Biochemist: How does a nanobody grip a surface that mixes exposed tyrosines and other greasy side chains with charges and backbone groups needing polar partners? The target is a bulb-type lectin domain-containing protein from an unclassified Streptomyces.

Target: MLGVGEYLTSPSGRNTLIMQTDGNLVAYVPGRPVWASGTNIAGTVLWMQNDGNLVLVAPGNRPIWATGTSGSGAYLQMQNDANVVVYRNGVPRWASNTAGR

Starting nanobody: EVQLVESGGGVVQPGGSLRLSCAASGSVDILLYMAWYRQAPGKQRELVALITSGGLTESADSVKGRFTISRVNAKDTVYLQMNSLRPEDTALYYCYMFGIDYGLAVEYWGQGTLVTVSS

Structure prediction before any mutation:
């Protein structure tokens, strides 16, 4: 769960996934962005929900973007290879498909 | 707002050494890392070395074992120690900072310092 302005880093620290104050969820590699949700409602936050769905929720508890993933115990990872992945039981269920970027 | 000022560039012969410095004025809410990039004529800018706020470092394969990035934790200064210089290291070297200000990713670039390696 990422609040406004909060972030995840990859284990090496080189890659960053940030829930920006402008409402965009953005993945950065050194020197450039490689992926974004494209959402733009200020105050939006990111939830890794118990049902396995990764959801951007705008103010007023309004979902505006989701991976559509399911299954309890899912988790989000910002990886050293620049991929952003939702895993369940070690199996990728969704990815930004930015590996190697 | 942050300003980055590089220094230490110059002309050296192959096999020589240089130490680049980058002084930052100003600050960001959260510093994530600082880095050195370089750009040779006709080429794309490339990452040379990176140091995280936690002290982890990374270098490009082309400079590994020859270049060392370091940072003084109590100061806003990052260094690039460049040893065993080769003609292909000739480039404009840029200091770079990545961080978060007001919950937004921010990037800052210096103006660059020229390194020329020639026989």
């Amino acid at each position: 769960m990422l609040g406004v302005g909060e972030y995840l880093t990859s284990p090496s620290g080189r890659n960053t996934l940030i829930m920006q104050t402008d409402g965009n969820l953005v993945a950065y590699v050194p020197g450039r962005p490689v992926w974004a949700s494209g959402t733009n409602i200020a105050g939006t936050v990111l939830w890794m929900q118990n049902d396995g769905n990764l959801v951007l929720v705008a103010p007023g508890n309004r979902p505006i973007w989701a991976t559509g993933t399911s299954g309890s115990g899912a988790y989000l990872q910002m990886q050293n290879d620049a991929n952003v992945v939702v895993y369940r039981n070690g199996v990728p269920r969704w990815a930004s498909n930015t590996a190697g970027r | 707002e942050v300003q980055l000022v590089e220094s230490g560039g110059g002309v050296v012969q192959p096999g020589g050494s240089l130490r680049l410095s980058c002084a930052a004025s100003g600050s960001v809410d959260i510093l994530l890392y600082m880095a050195w990039y370089r750009q040779a004529p006709g080429k794309q800018r490339e990452l040379v070395a990176l140091i995280t706020s936690g002290g982890l470092t990374e270098s490009a394969d082309s400079v590994k074992g020859r270049f060392t990035i370091s940072r003084v934790n109590a100061k806003d200064t990052v260094y690039l120690q460049m040893n065993s210089l080769r003609p292909e290291d000739t480039a404009l070297y840029y200091c770079y900072m990545f961080g978060i200000d007001y919950g937004l990713a921010v990037e800052y670039w210096g103006q660059g310092t020229l390194v020329t390696v020639s026989s």

Structural biologist: It has to match both shape and polarity. The structures and changes in binding here all come from calculation, not measurement. Numbering runs sequentially along each chain, without an antibody scheme.

Biochemist: Take tyrosine in place of Ile30, in the binder's CDR1, which rests against target Tyr7.

Structural biologist: That candidate is predicted to bind far worse, with no reliable placement. The ring may be too bulky there.

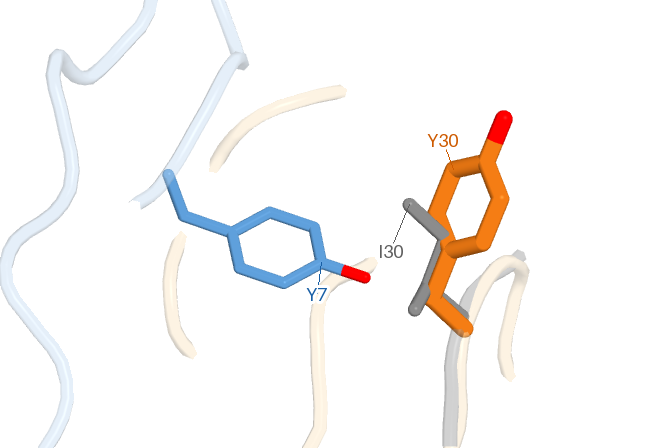
Tyrosine in place of Ile30 near target Tyr7, with the old side chain gray, the new orange and target residues blue. Dashes in these pictures mark polar contacts in a single prediction; some don't hold up in repeat predictions, and the text doesn't count them.

Biochemist: What about glycine in place of Leu56, in CDR2, and lysine in place of Tyr96, in CDR3? The leucine grazes target Pro11 and Ser12; the tyrosine contacts target Gly31.

Structural biologist: The pair scores far below the starting design, and its position is uncertain. Either mutation could be responsible.

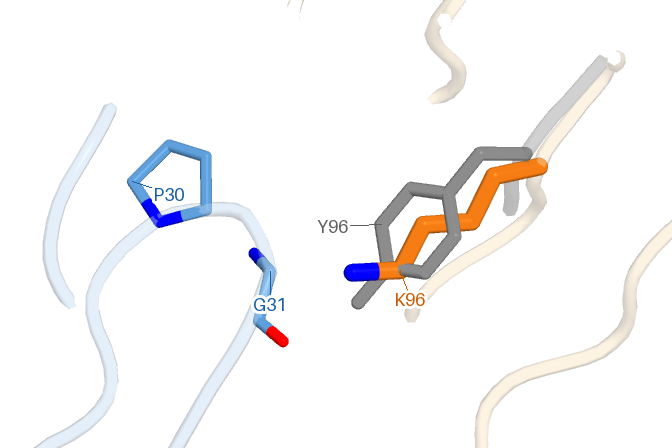
Lysine in place of Tyr96, near target Pro30 and Gly31.

Biochemist: And glutamate in place of CDR3's Ala105, which lies against target Tyr28?

Structural biologist: The calculation strongly disfavors it and finds no convincing arrangement. A long, charged side chain probably fits poorly beside that ring.

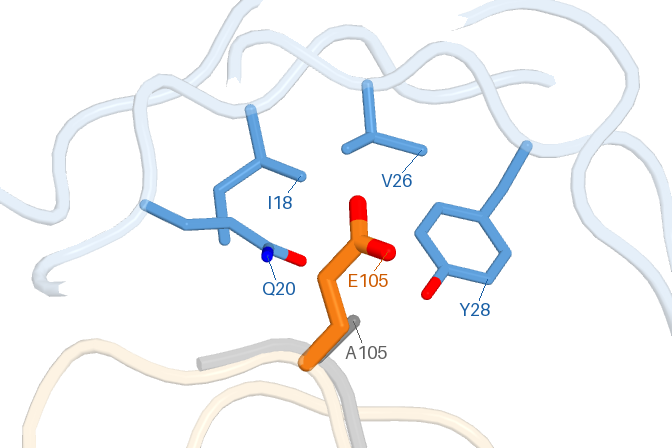
Glutamate in place of Ala105, overlaid on the earlier pose near target Ile18, Gln20 and Tyr28.

Biochemist: Consider aspartate in place of Tyr33, a CDR1 residue leaning on target Pro30.

Structural biologist: This is predicted to bind better and becomes the incumbent. Asp33 only brushes target Gly13, Arg14 and Pro30, but binder Leu50, Tyr96 and Glu107 gain contacts with target Arg14, Pro30 and Tyr28, respectively. Removing the ring may let its neighbors settle closer.

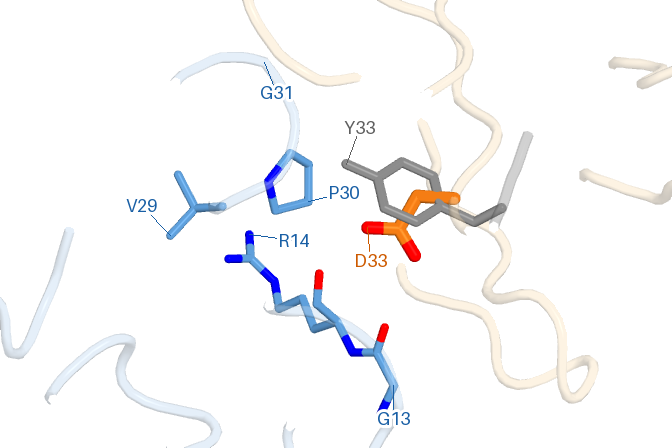
Aspartate in place of Tyr33, near target Gly13, Arg14 and Pro30.

Biochemist: How does glutamine fare in place of Ile100, which nestles against target Tyr7 and Ile18 from CDR3?

Structural biologist: It scores far below the incumbent, without a dependable pose. That greasy patch presumably suits a hydrocarbon more than an amide.

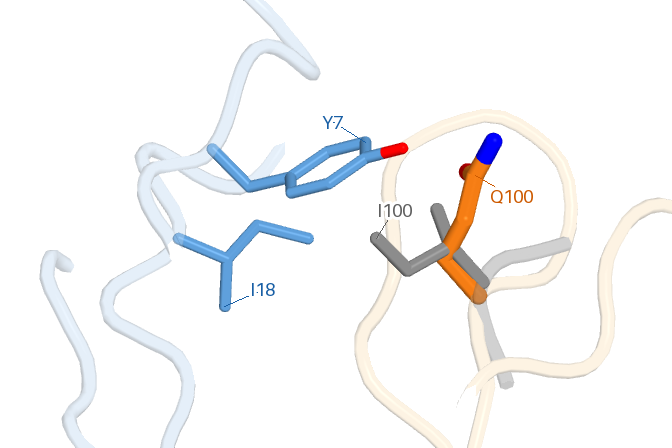
Glutamine in place of Ile100, overlaid on the earlier pose near target Tyr7 and Ile18.

Biochemist: Take aspartate in place of Leu56, now against target Ser12, with glycine in place of Ala105, which touches target Tyr28 and hydrogen-bonds through its backbone to target Gln20.

Structural biologist: Together they are computed to be favorable, so both join Asp33 in the incumbent. Asp56 only skims Ser12, while Gly105's backbone bonds to both Gln20 and Tyr28. Losing the methyl may allow a closer approach, though neither mutation can claim the credit alone.

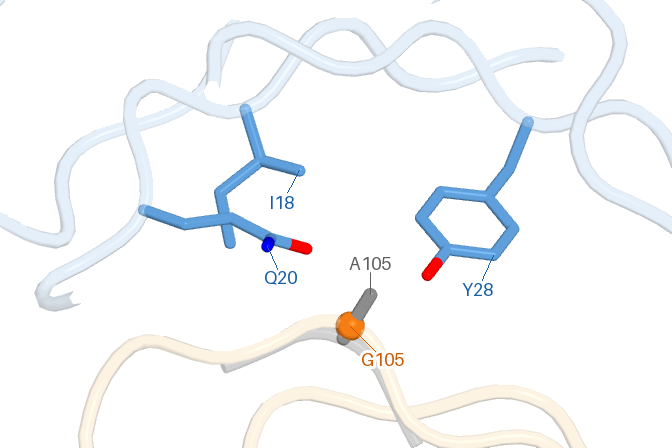
Glycine in place of Ala105, near target Gln20 and Tyr28.

Biochemist: What of isoleucine in place of Tyr96? That ring now covers target Pro30 and Gly31 and hydrogen-bonds to the Gly31 backbone.

Structural biologist: It is predicted to bind much worse, and cannot be placed reliably. Being hydrophobic seems insufficient without the flat ring and hydroxyl.

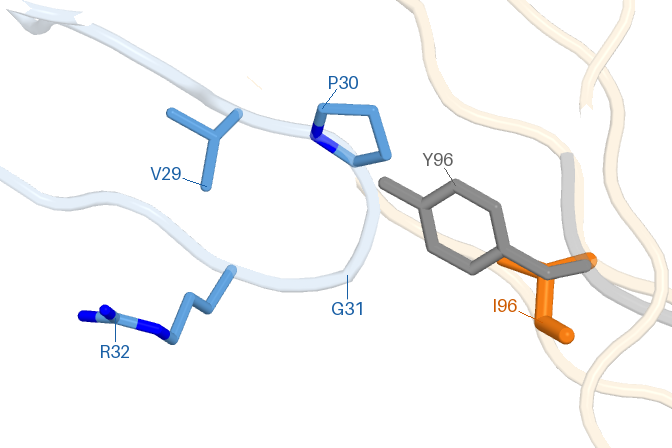
Isoleucine in place of Tyr96, overlaid on the earlier pose near target Pro30 and Gly31.

Biochemist: Suppose we have phenylalanine in place of that same Tyr96, plus glutamate in place of Asp33, which brushes target Gly13, Arg14 and Pro30.

Structural biologist: The calculation disfavors the pair. Phe96 keeps the packing but lacks the hydrogen bond, and Glu33 adds a faint touch on target Asn15. Binder Leu50 loses target Arg14, and binder Thr52 its bond to the target Ser12 backbone. The missing hydroxyl or the longer acid could explain it.

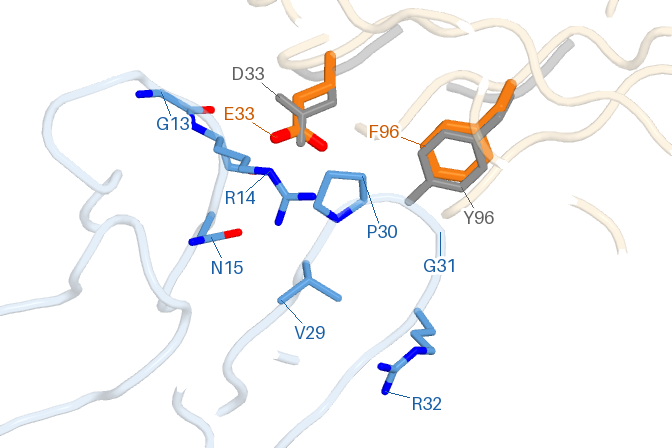
Phenylalanine in place of Tyr96 and glutamate in place of Asp33, near target Arg14, Pro30 and Gly31.

Biochemist: And aspartate in place of Tyr96, on target Pro30 and Gly31, with valine in place of Ile100, on target Tyr7 and Ile18?

Structural biologist: That scores far below the incumbent, leaving the pose unresolved. Both mutations remove nonpolar surface, a plausible cause.

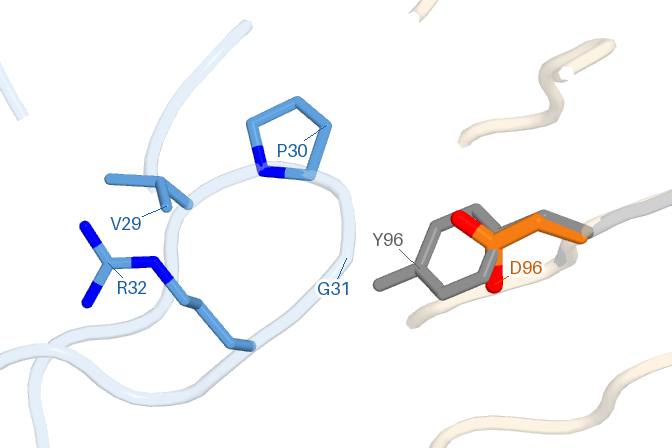
Aspartate in place of Tyr96, overlaid on the earlier pose near target Pro30 and Gly31.

Biochemist: Combine isoleucine in place of Tyr96 with aspartate in place of CDR3's Glu107, which contacts target Tyr28 and bonds to the target Arg32 backbone.

Structural biologist: This is computed to be very unfavorable, with no trustworthy placement. Ile96 does that by itself, so we learn little about the shorter acid.

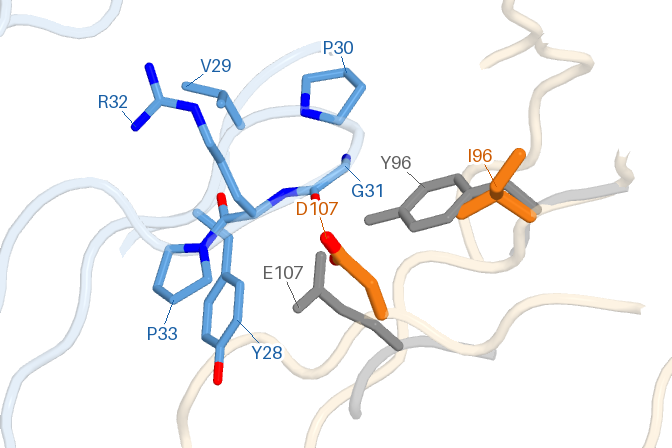
Aspartate in place of Glu107 and isoleucine in place of Tyr96, overlaid on the earlier pose near target Tyr28, Pro30 and Arg32.

Biochemist: What about threonine in place of the lightly touching Asp33, with lysine in place of Leu50, which meets target Arg14 and Pro30 from CDR2?

Structural biologist: Predicted binding is far worse, and the nanobody sits differently. Thr33 hydrogen-bonds to target Tyr7, and Lys50 to target Thr9 and the Ser10 backbone. Repulsion between lysine and Arg14 might contribute to the move.

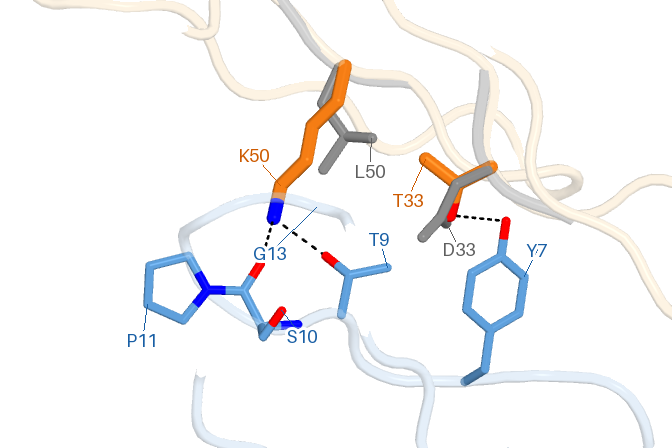
Lysine in place of Leu50 and threonine in place of Asp33 near target Tyr7, Thr9 and Ser10, with the old binder overlaid on the new pose.

Biochemist: Take glutamine in place of that Leu50, and histidine in place of Gly105, whose backbone bonds to target Gln20 and Tyr28.

Structural biologist: They are strongly disfavored by the calculation, and no clear pose emerges. Lost hydrophobic contact at 50 or crowding at 105 could be responsible.

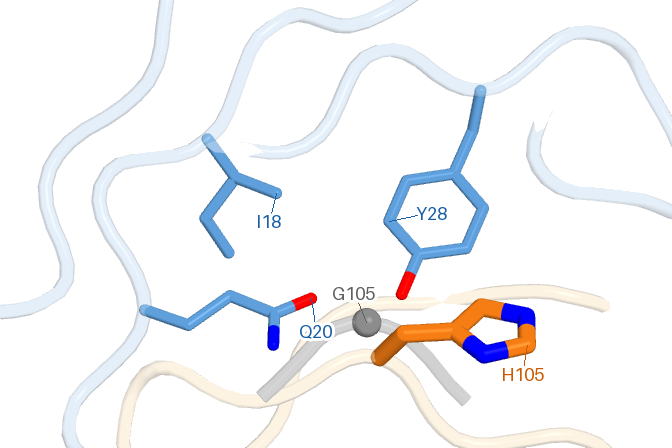
Histidine in place of Gly105, near target Gln20 and Tyr28.

Biochemist: And isoleucine in place of Tyr96 with serine in place of CDR2's Thr52, which touches target Gly13 and bonds to the target Ser12 backbone?

Structural biologist: Again the candidate scores far lower and has no settled position. Ile96 masks whatever the serine does.

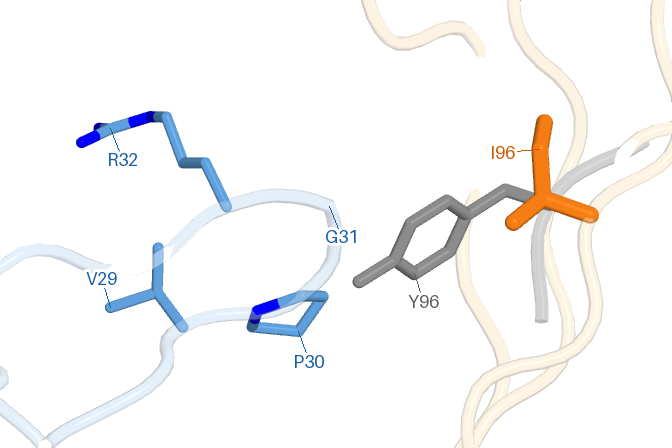
Isoleucine in place of Tyr96, near target Pro30 and Gly31.

Biochemist: Consider serine in place of Leu104, against target Gln20 and Asp22, with valine in place of neighboring Gly105.

Structural biologist: The pair is predicted to bind far worse, with its placement in doubt. Serine offers less packing surface, and branched valine may obstruct the backbone bonds at 105.

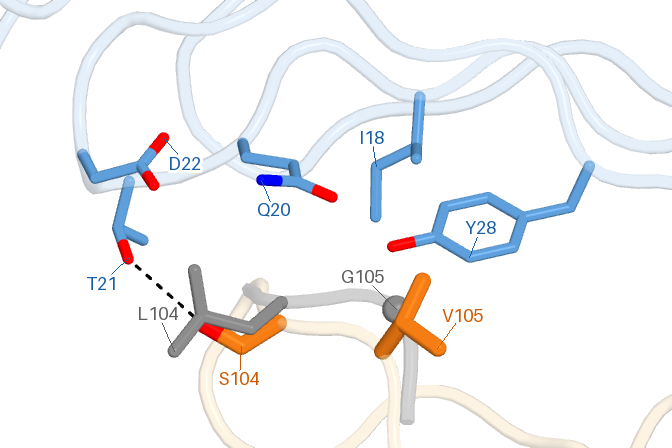
Serine in place of Leu104 and valine in place of Gly105, near target Gln20, Asp22 and Tyr28.

Biochemist: What happens with tyrosine back in place of Asp33, and glutamine in place of Glu107, beside target Tyr28 and Arg32?

Structural biologist: That is computed to be very unfavorable. Gln107 keeps the Arg32 backbone bond but loses Tyr28. Tyr33 returns to target Pro30, and binder Leu32 and Tyr37 gain packing, yet Leu50 and Thr52 lose their holds on target Arg14 and Ser12. This seems to undo the earlier settling, though the lost charge at 107 may also matter.

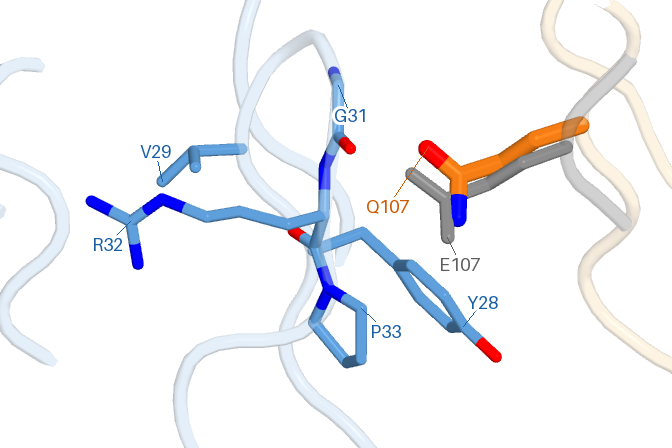
Glutamine in place of Glu107, near target Tyr28 and Arg32.

Biochemist: Take arginine in place of CDR3's Tyr102, whose backbone bonds to target Thr21, and proline in place of Leu104, on target Gln20 and Asp22.

Structural biologist: The calculation heavily disfavors them, and the pose shifts. Both new residues only graze the target. Binder Leu32 trades target Tyr7 for Tyr28, and Asp33 gains a hold on target Pro30 and Gly31, while Tyr37 and Leu50 lose contacts. Proline may distort the loop, but its effect is not isolated.

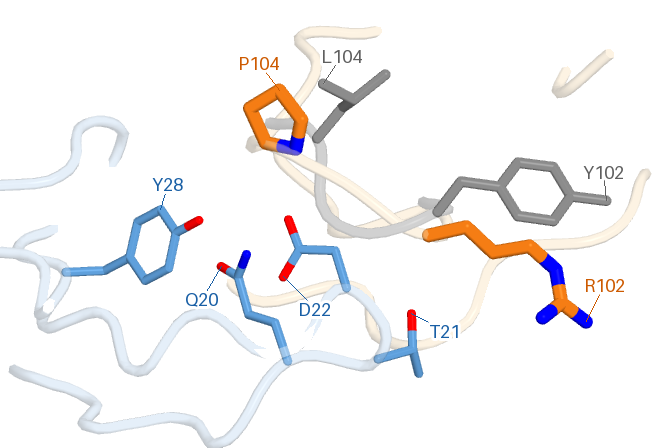
Arginine in place of Tyr102 and proline in place of Leu104 near target Gln20, Thr21 and Asp22, with the old binder overlaid on the new pose.

Biochemist: And leucine in place of CDR3's Phe98, which spans target Thr16 and Tyr28?

Structural biologist: It scores below the incumbent. Leu98 reaches only Tyr28, although binder Leu32 picks up Thr16. The broader ring apparently fills this space better.

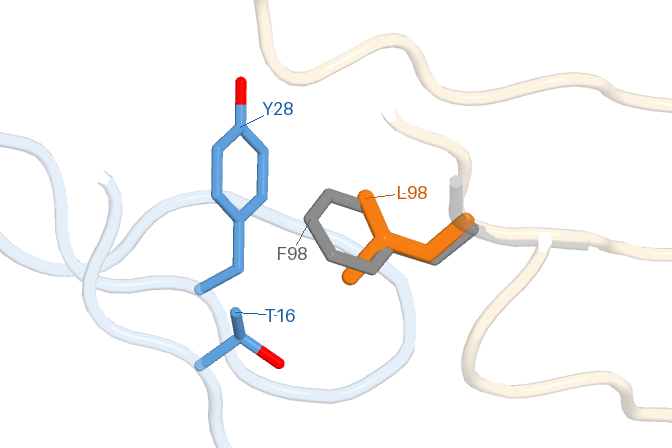
Leucine in place of Phe98, near target Thr16 and Tyr28.

Biochemist: Which design comes out best?

Structural biologist: The one carrying Asp33, Asp56 and Gly105, predicted to bind far better than the start, with a confidently modelled interface.

Its sequence: EVQLVESGGGVVQPGGSLRLSCAASGSVDILLDMAWYRQAPGKQRELVALITSGGDTESADSVKGRFTISRVNAKDTVYLQMNSLRPEDTALYYCYMFGIDYGLGVEYWGQGTLVTVSS

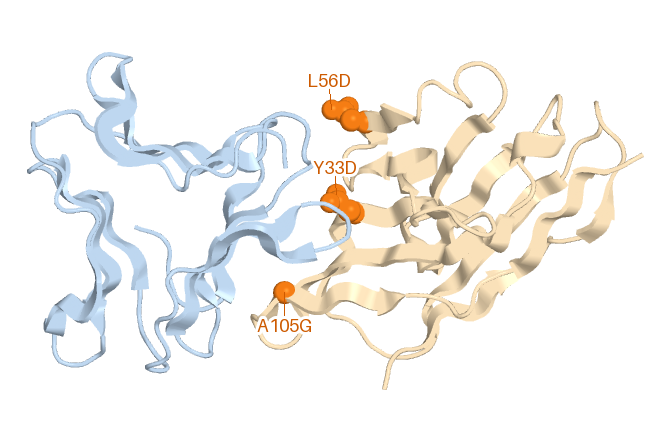
The final complex, with the target pale blue, the binder pale orange and side chains differing from the start as orange spheres.

Biochemist: So what does this target want from a binder?

Structural biologist: The predictions favor aliphatic Ile30 and Ile100 against target Tyr7, aromatic Phe98 across target Thr16 and Tyr28, and Tyr96 providing a ring and a hydroxyl at target Pro30 and Gly31. They favor small residues at binder positions 33 and 105: aspartate and glycine, the latter seen only alongside Asp56.

The best model also uses binder Leu50 and a Glu58 salt bridge at target Arg14, Leu104 against target Gln20 and Asp22, and hydrogen bonds from binder Tyr37, Thr52 and Glu107 to the target's backbone. The binder's backbone at 102 and 103 bonds to target Thr21. None of these is probed alone.

The calculations argue against tyrosine at binder position 30 or 33, a polar amide at 100, a long charged side chain at 105, and giving up the ring at 96 or 98.